Designing a minibinder against an SRPBCC family protein

The target is an SRPBCC family protein from Actinomycetes: MPNLEPGERVLARASGPDGEVSATNRRLIWPDGSIHWYEIERASWDGDAAHLLVTPVATSEHAGPYRLVLNEPTRLVDVVREQVTASVVITRHVPLSGEHGVQVTGRRRADGSLVWNAVVDAALDLDDPQLRTRLDAAITTVRSEIE

The starting minibinder has 94 residues: MEELRITRLSINPESGDDLVLVLRLSDGGRLRIKVFPKDENTFRVVLKYLDEDGNWKYLGVEDIPREEFDKVLSSEFFDEYIKAYREALEELEQ

Here is the predicted structure of the unmutated complex.
Amino acid sequence: MPNLEPGERVLARASGPDGEVSATNRRLIWPDGSIHWYEIERASWDGDAAHLLVTPVATSEHAGPYRLVLNEPTRLVDVVREQVTASVVITRHVPLSGEHGVQVTGRRRADGSLVWNAVVDAALDLDDPQLRTRLDAAITTVRSEIE
Amino acid sequence: MEELRITRLSINPESGDDLVLVLRLSDGGRLRIKVFPKDENTFRVVLKYLDEDGNWKYLGVEDIPREEFDKVLSSEFFDEYIKAYREALEELEQ
Repeated sequence: MPNLEPGERVLARASGPDGEVSATNRRLIWPDGSIHWYEIERASWDGDAAHLLVTPVATSEHAGPYRLVLNEPTRLVDVVREQVTASVVITRHVPLSGEHGVQVTGRRRADGSLVWNAVVDAALDLDDPQLRTRLDAAITTVRSEIE
Repeated sequence: MEELRITRLSINPESGDDLVLVLRLSDGGRLRIKVFPKDENTFRVVLKYLDEDGNWKYLGVEDIPREEFDKVLSSEFFDEYIKAYREALEELEQ
């Protein structure tokens, strides 16, 4: 049993060669660490490699990616997909110059509060004050739909 | 020296006056910039890079006037972040 917080419960487990992986109502836990659902950008199962690939949100403190090897495909993989998907409250791409823009994503923490991430296309010139204004407005507009 | 370019910019506009930026660079490197109030007239900017072991290593800190907050997303400041990163890499090679 991993060390759980008050109110945290295990939803699924799977065994792997490096130890047990557990999905709780709050986070994914493995022998060397844990990551909250709202800190995960993407989780995918690679059947040929028999691992769960976990990619953290870029602005989180997690470096990742994490490759969690499982002995068999299990209910755990489904729970991970469900929890990661459920953490996303809103995601929007807002074009700012041509096809280039910003992807704004809001995720919900276990306590109900929101965390935001905006990925800005590297082609955009943020020294251009009109683009800066449009970026700020895009983020504000998307956040206002939920906050 | 070859020019390092930003290939991806991620922003976490935290509540209040806090801001986190992560720059992905053309060599695969990652820079993390955290901006937060030091006092009512000053923001503190803390710069870290991701080392080969997956740890965020301290590069430096700068205090800027509150009215200069918008400059943290400017090309001038990005060039300063990248310069600090390049210098840190060169010191490791010695």

The binder's first strand pairs with a target strand at Ala118 and Val120. Its neighbouring strands meet the target's Ala58 to Ala63 loop, while its helices reach target Asp127 and Arg132. Every structure and binding outcome here is computed, not measured.

Each candidate mutates the best design so far and is compared with it. Residues belong to the binder unless marked as the target's.

1. Ser10 to Tyr, Arg32 to Glu and Leu73 to Ala send computed binding sharply down. Before the change, Ser10 grazes the target strand, Arg32 hydrogen-bonds to the target loop and Leu73 rests against target Arg132. The candidate cannot be placed reliably, so crowding by tyrosine and harm from the charge reversal are only guesses.

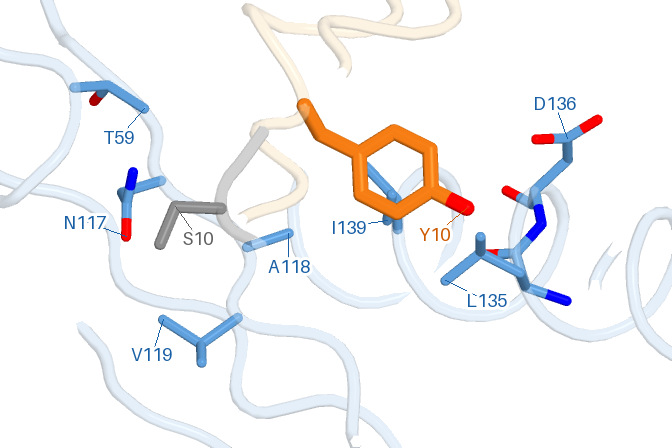
Ser10 to Tyr, overlaid on the earlier pose near target Thr59, Asn117 and Val119, with the old side chain gray, the new one orange and target residues blue. Only one of the repeated predictions is pictured each time, with dashes for its possible hydrogen bonds; a bond that most other predictions lack is treated as absent in the text.

2. With Asn12 to Ala, Ser15 to Pro and Phe69 to Val, the design ranks better, and all three are carried forward. Ala12, on the first strand, touches target Thr59 as asparagine did. The other two positions make no lasting target contact, so the contacts leave the gain unexplained.

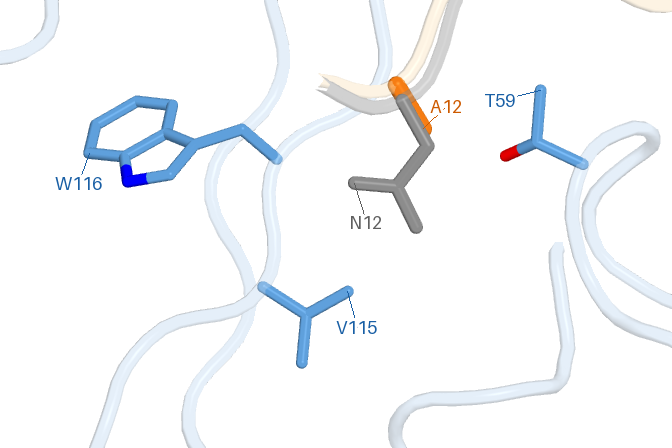
Asn12 to Ala beside target Thr59, Val115 and Trp116.

3. Arg8 to Glu, Ala12 to Glu and Glu76 to Arg give a poorer predicted binder. Glu12 gains a hydrogen bond to target Thr59, but the salt bridges from Arg8 to target Glu41 and from Asp70 to target Arg132 disappear. Extra negative charge may suit the first strand poorly. Position 76 stays off the interface.

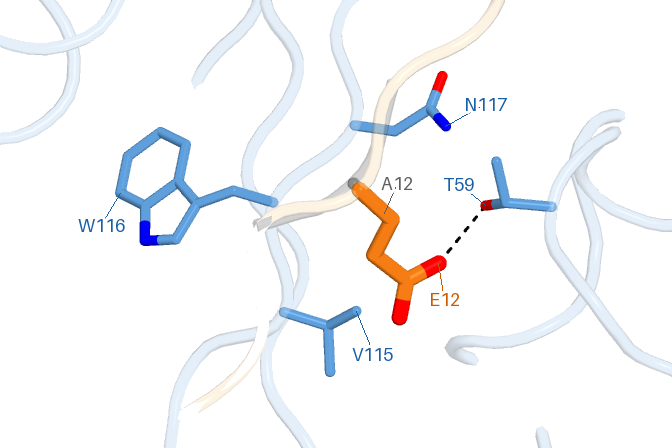
Ala12 to Glu near target Thr59, Val115 and Asn117.

4. Arg32 to Ala, Ser74 to Arg and Ser75 to Gly rank far worse. Ala32 cannot reach the backbone of target Thr59 and Ser60, and Gly75 loses the serine's hydrogen bonds to target Asp127. Arg74 now leans on target Arg132, apparently too little to replace these polar anchors.

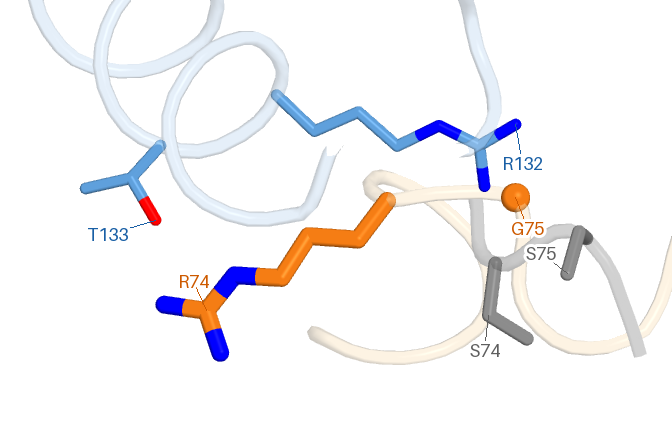
Ser74 to Arg and Ser75 to Gly near target Arg132 and Thr133, with the old binder overlaid on the new pose.

5. After Arg8 to Ser, Val20 to Ala and Asp70 to Val, the modelled interface deteriorates. The salt bridges to target Glu41 and Arg132 go, and the shorter side chains at 8 and 20 give up packing against target Val119 and Thr59. Any of these losses could contribute.

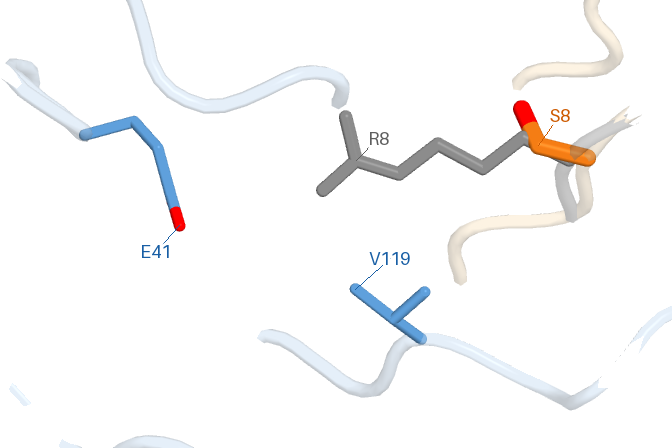
Arg8 to Ser beside target Glu41 and Val119.

6. Ser10 to Ala, Leu59 to Val and Leu73 to Ile are predicted to be neutral and are not kept. Ala10 skims the target as serine did, and position 59 stays clear of it. Ile73 sits more snugly against target Leu126 and Arg132, perhaps offsetting losses elsewhere, including Asp70's salt bridge.

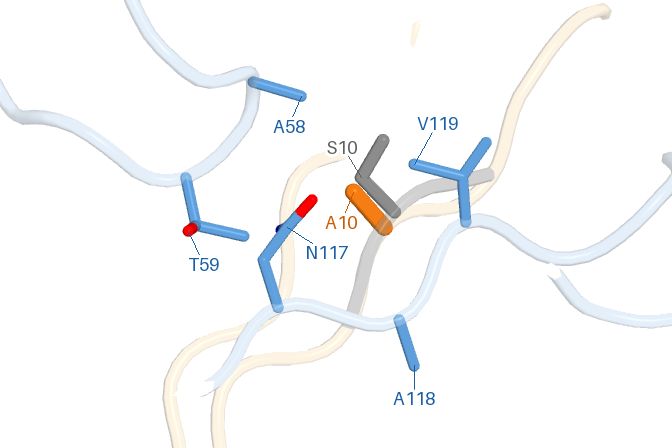
Ser10 to Ala among target Ala58, Thr59 and Val119.

7. Arg8 to Met, Leu9 to Phe and Pro13 to Tyr lower computed binding. Phe9 reaches target Leu126, and Tyr13 adds a backbone hydrogen bond to target Trp116. However, the salt bridge to target Glu41 is lost, along with some hydrogen bonding from Arg30 and Arg32 to the target loop, which may outweigh the gains.

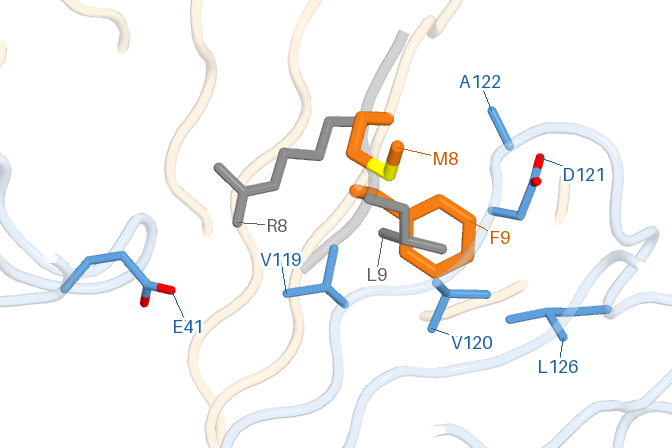
Leu9 to Phe and Arg8 to Met near target Glu41, Val120 and Leu126.

8. Pro13 to Leu, Glu14 to Phe and Ser74 to Thr improve the modelled interface, making this the best design so far. Unlike proline, Leu13 has a backbone NH to donate, and it extends the strand pairing to target Trp116. Phe14 covers target Val115, where glutamate made no lasting contact, and Pro15 settles against target Arg109. Thr74 only brushes target Asp127. The longer pairing and added packing may help, although Arg8's salt bridge is lost and no mutation is tested alone.

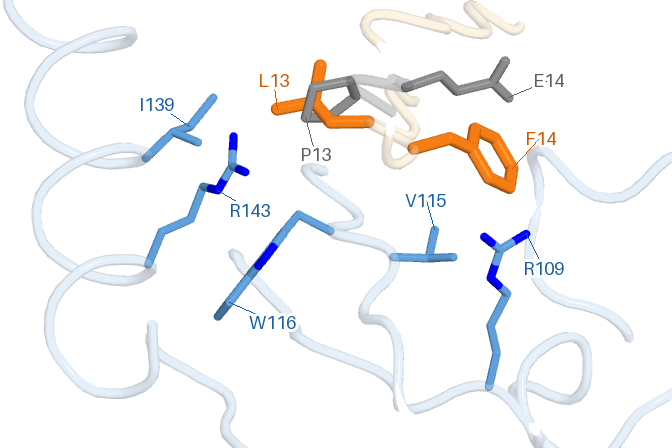
Pro13 to Leu and Glu14 to Phe beside target Arg109, Val115 and Trp116.

9. Leu13 to Phe, Val22 to Ala and Leu73 to Ile rank about the same and are set aside. Phe13 keeps the backbone bond and also reaches target Ile139, Ala22 still meets the target loop, and Ile73 trades target Arg132 for Leu131. The larger side chain at 13 brings no evident advantage in this combination.

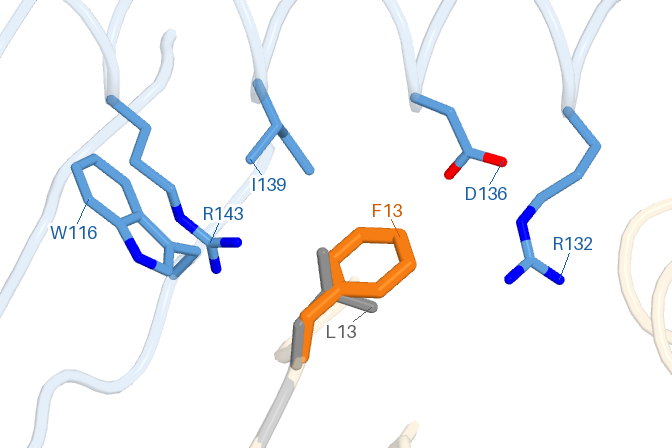
Leu13 to Phe near target Trp116, Ile139 and Arg143.

10. With Gly16 to Asp, Val22 to Ala and Phe43 to Tyr, computed binding holds level, and nothing is adopted. Positions 16 and 43 lie off the interface. On the second strand, Ala22 touches target Ala58 and Thr59 as valine did, suggesting that a methyl group is enough there.

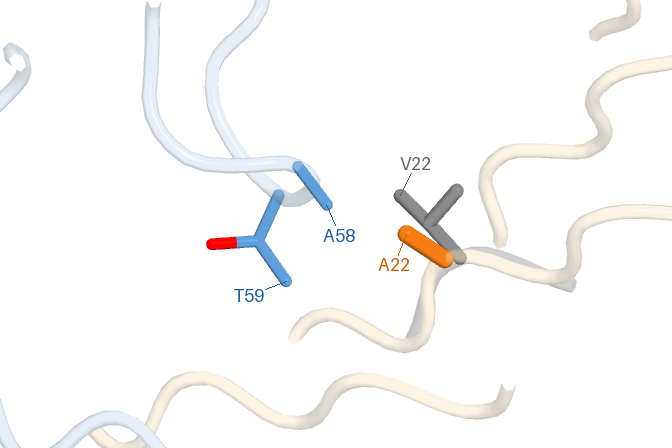
Val22 to Ala beside target Ala58 and Thr59.

11. Thr7 to Val, Pro15 to Lys and Asp70 to Asn are predicted to be deleterious. Position 7 remains marginal, but Lys15 gives up proline's packing against target Arg109, possibly because the binder loop becomes more flexible. Asn70 loses the backbone hydrogen bond to target Arg132, and Leu13 no longer packs against target Trp116.

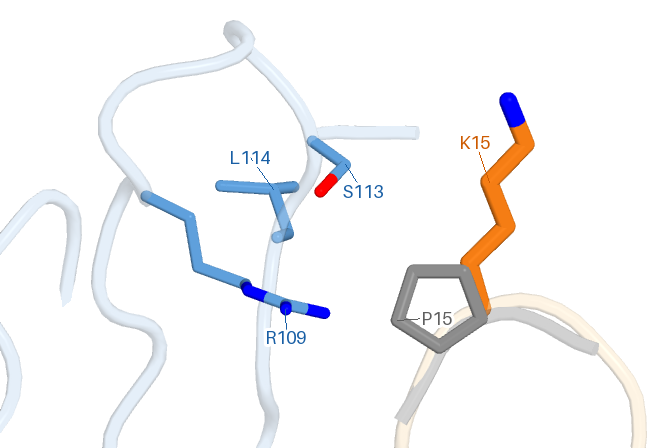
Pro15 to Lys near target Arg109, Ser113 and Leu114.

12. Leu13 to Pro, Phe14 to Glu and Phe43 to Tyr leave the ranking essentially unchanged, so Leu13 and Phe14 stay. The backbone bond to target Trp116 and the packing against target Val115 vanish, while older contacts return, including Arg8's salt bridge. The two arrangements may compensate for each other, which cautions against crediting candidate 8's gain to positions 13 and 14 alone.

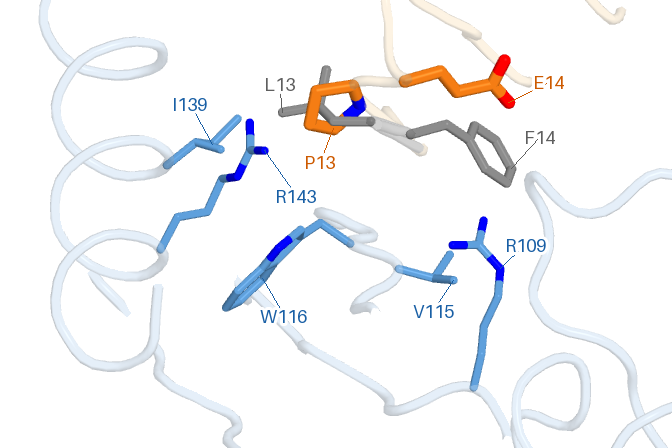
Leu13 to Pro and Phe14 to Glu near target Val115, Trp116 and Arg143.

13. Ser10 to Asn, Arg30 to Trp and Arg32 to Leu make a poorer predicted binder. Asn10 gains contact with target Ala58, which Trp30 hardly reaches. Leu32 still lies against target Glu61 but cannot form arginine's salt bridge to it or the hydrogen bond to target Thr59, a plausible cause of the drop.

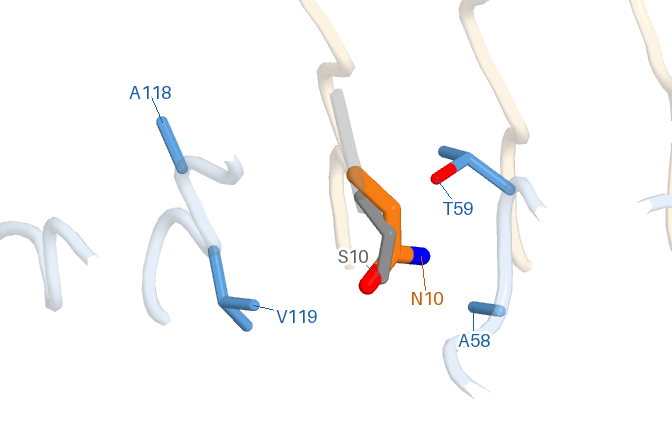
Ser10 to Asn among target Ala58, Thr59 and Val119.

14. Leu9 to Ile, Asp70 to His and Leu73 to Ala are neutral in the prediction and are not retained. Side-chain packing at 9 and 73 is lost, but Ile9 still pairs with target Val120, and His70 and Ala73 both hydrogen-bond to target Arg132 through their backbones. Reliance on the backbone may explain this tolerance.

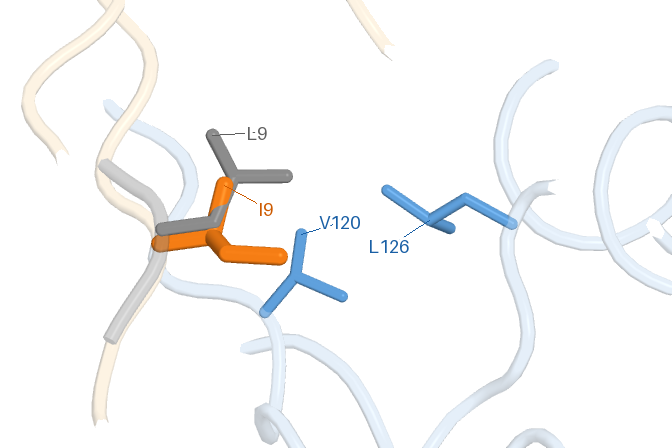
Leu9 to Ile beside target Val120 and Leu126.

15. After Ser10 to Leu, Phe14 to Met and Pro15 to Glu, computed binding falls steeply. The binder shifts: Glu15 forms a salt bridge with target Arg143, while positions 10 and 14 disengage and Asp70 and Leu73 lose their hold on target Arg132. Leucine may be too bulky for the space Ser10 occupies.

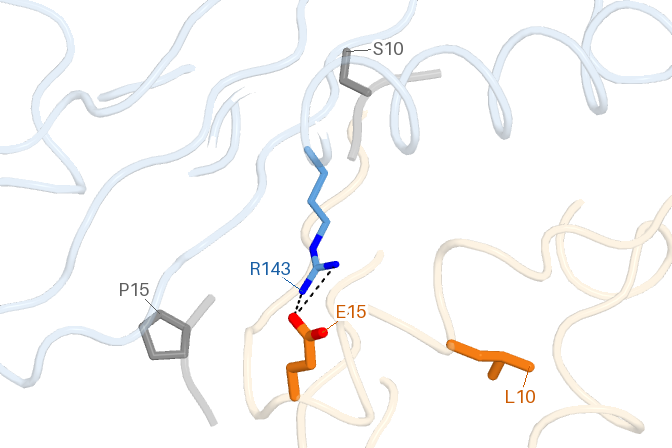
Pro15 to Glu and Ser10 to Leu with target Arg143, the old binder overlaid on the new pose.

16. Leu13 to Glu, Phe14 to Trp and Leu50 to Lys rank much worse. Yet Glu13 forms a salt bridge with target Arg143, Trp14 spreads over target Tyr38, Arg109 and Val115, and Lys50 hydrogen-bonds to target Ala63. Packing against target Trp116 and Asp70's backbone bond are lost, but the contacts do not readily explain so large a fall. Partly burying new charges could be costly.

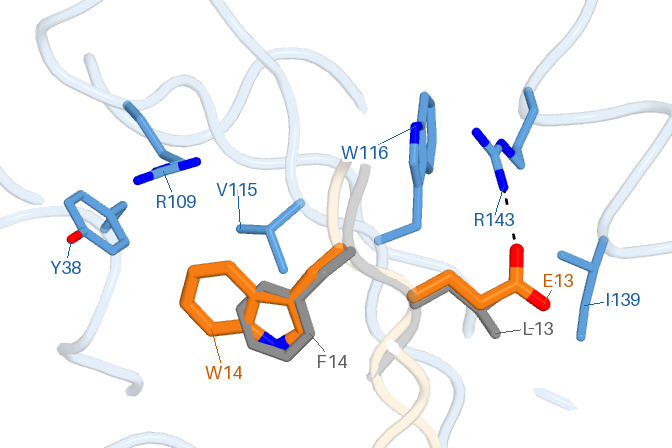
Leu13 to Glu and Phe14 to Trp near target Tyr38, Val115, Trp116 and Arg143.

17. With Ile11 to Val, Phe14 to Asn and Ser75 to Leu, the modelled interface deteriorates severely. Val11 preserves the pairing with target Ala118, but Asn14 scarcely meets target Val115. Leu75 has no hydroxyl and loses the hydrogen bonds to target Asp127. As in candidate 4, losing this serine is a likely contributor.

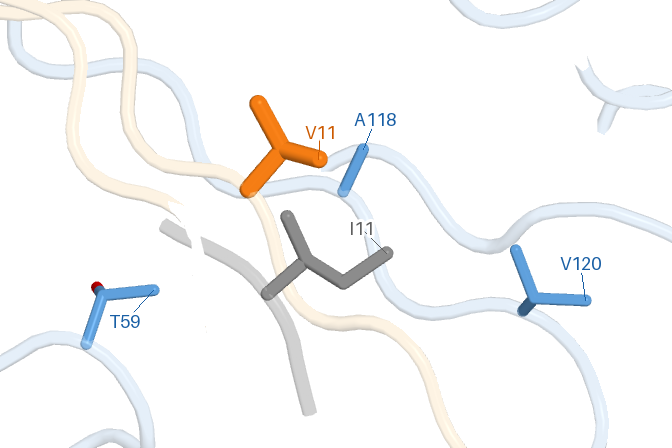
Ile11 to Val near target Thr59, Ala118 and Val120.

The best design overall is candidate 8, which ranks better than the start and has a confidently predicted interface. It carries Asn12 to Ala, Pro13 to Leu, Glu14 to Phe, Ser15 to Pro, Phe69 to Val and Ser74 to Thr.

Its sequence is: MEELRITRLSIALFPGDDLVLVLRLSDGGRLRIKVFPKDENTFRVVLKYLDEDGNWKYLGVEDIPREEVDKVLTSEFFDEYIKAYREALEELEQ

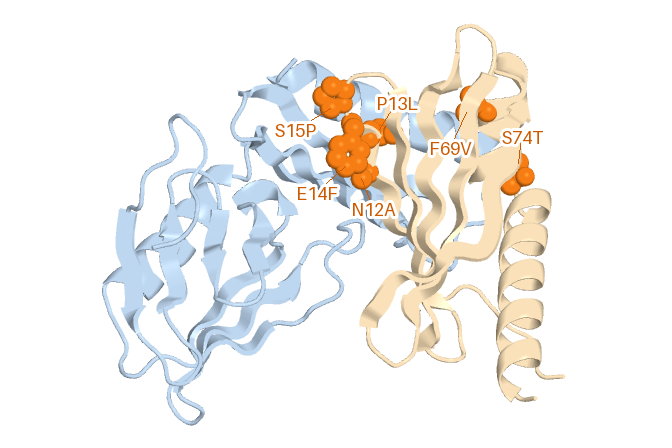
The final complex, with the target pale blue, the binder pale orange and side chains that differ from the start as orange spheres.

The predictions favor a binder strand whose positions 9, 11 and 13 pair with target Val120, Ala118 and Trp116. Nonpolar residues at 12 to 15 suit the adjoining surface, although Pro13 with Glu14 can rank similarly. Position 10 appears to need a small side chain, such as serine or alanine.

Around that strand, the predictions favor Arg32 for the target's Thr59 to Glu61 stretch, Ser75 for target Asp127, and modest nonpolar side chains at 20, 22 and 50 against the target loop. Positions 70 and 73 tolerate some variation where the helix keeps its contact with target Arg132. Since mutations come in groups, the warnings are inferences: avoid bulk at 10, new charges at 12, 13 or 15, and replacing Arg32 or Ser75. Every candidate that replaces Arg8 also ranks worse, even though the final design does without its salt bridge.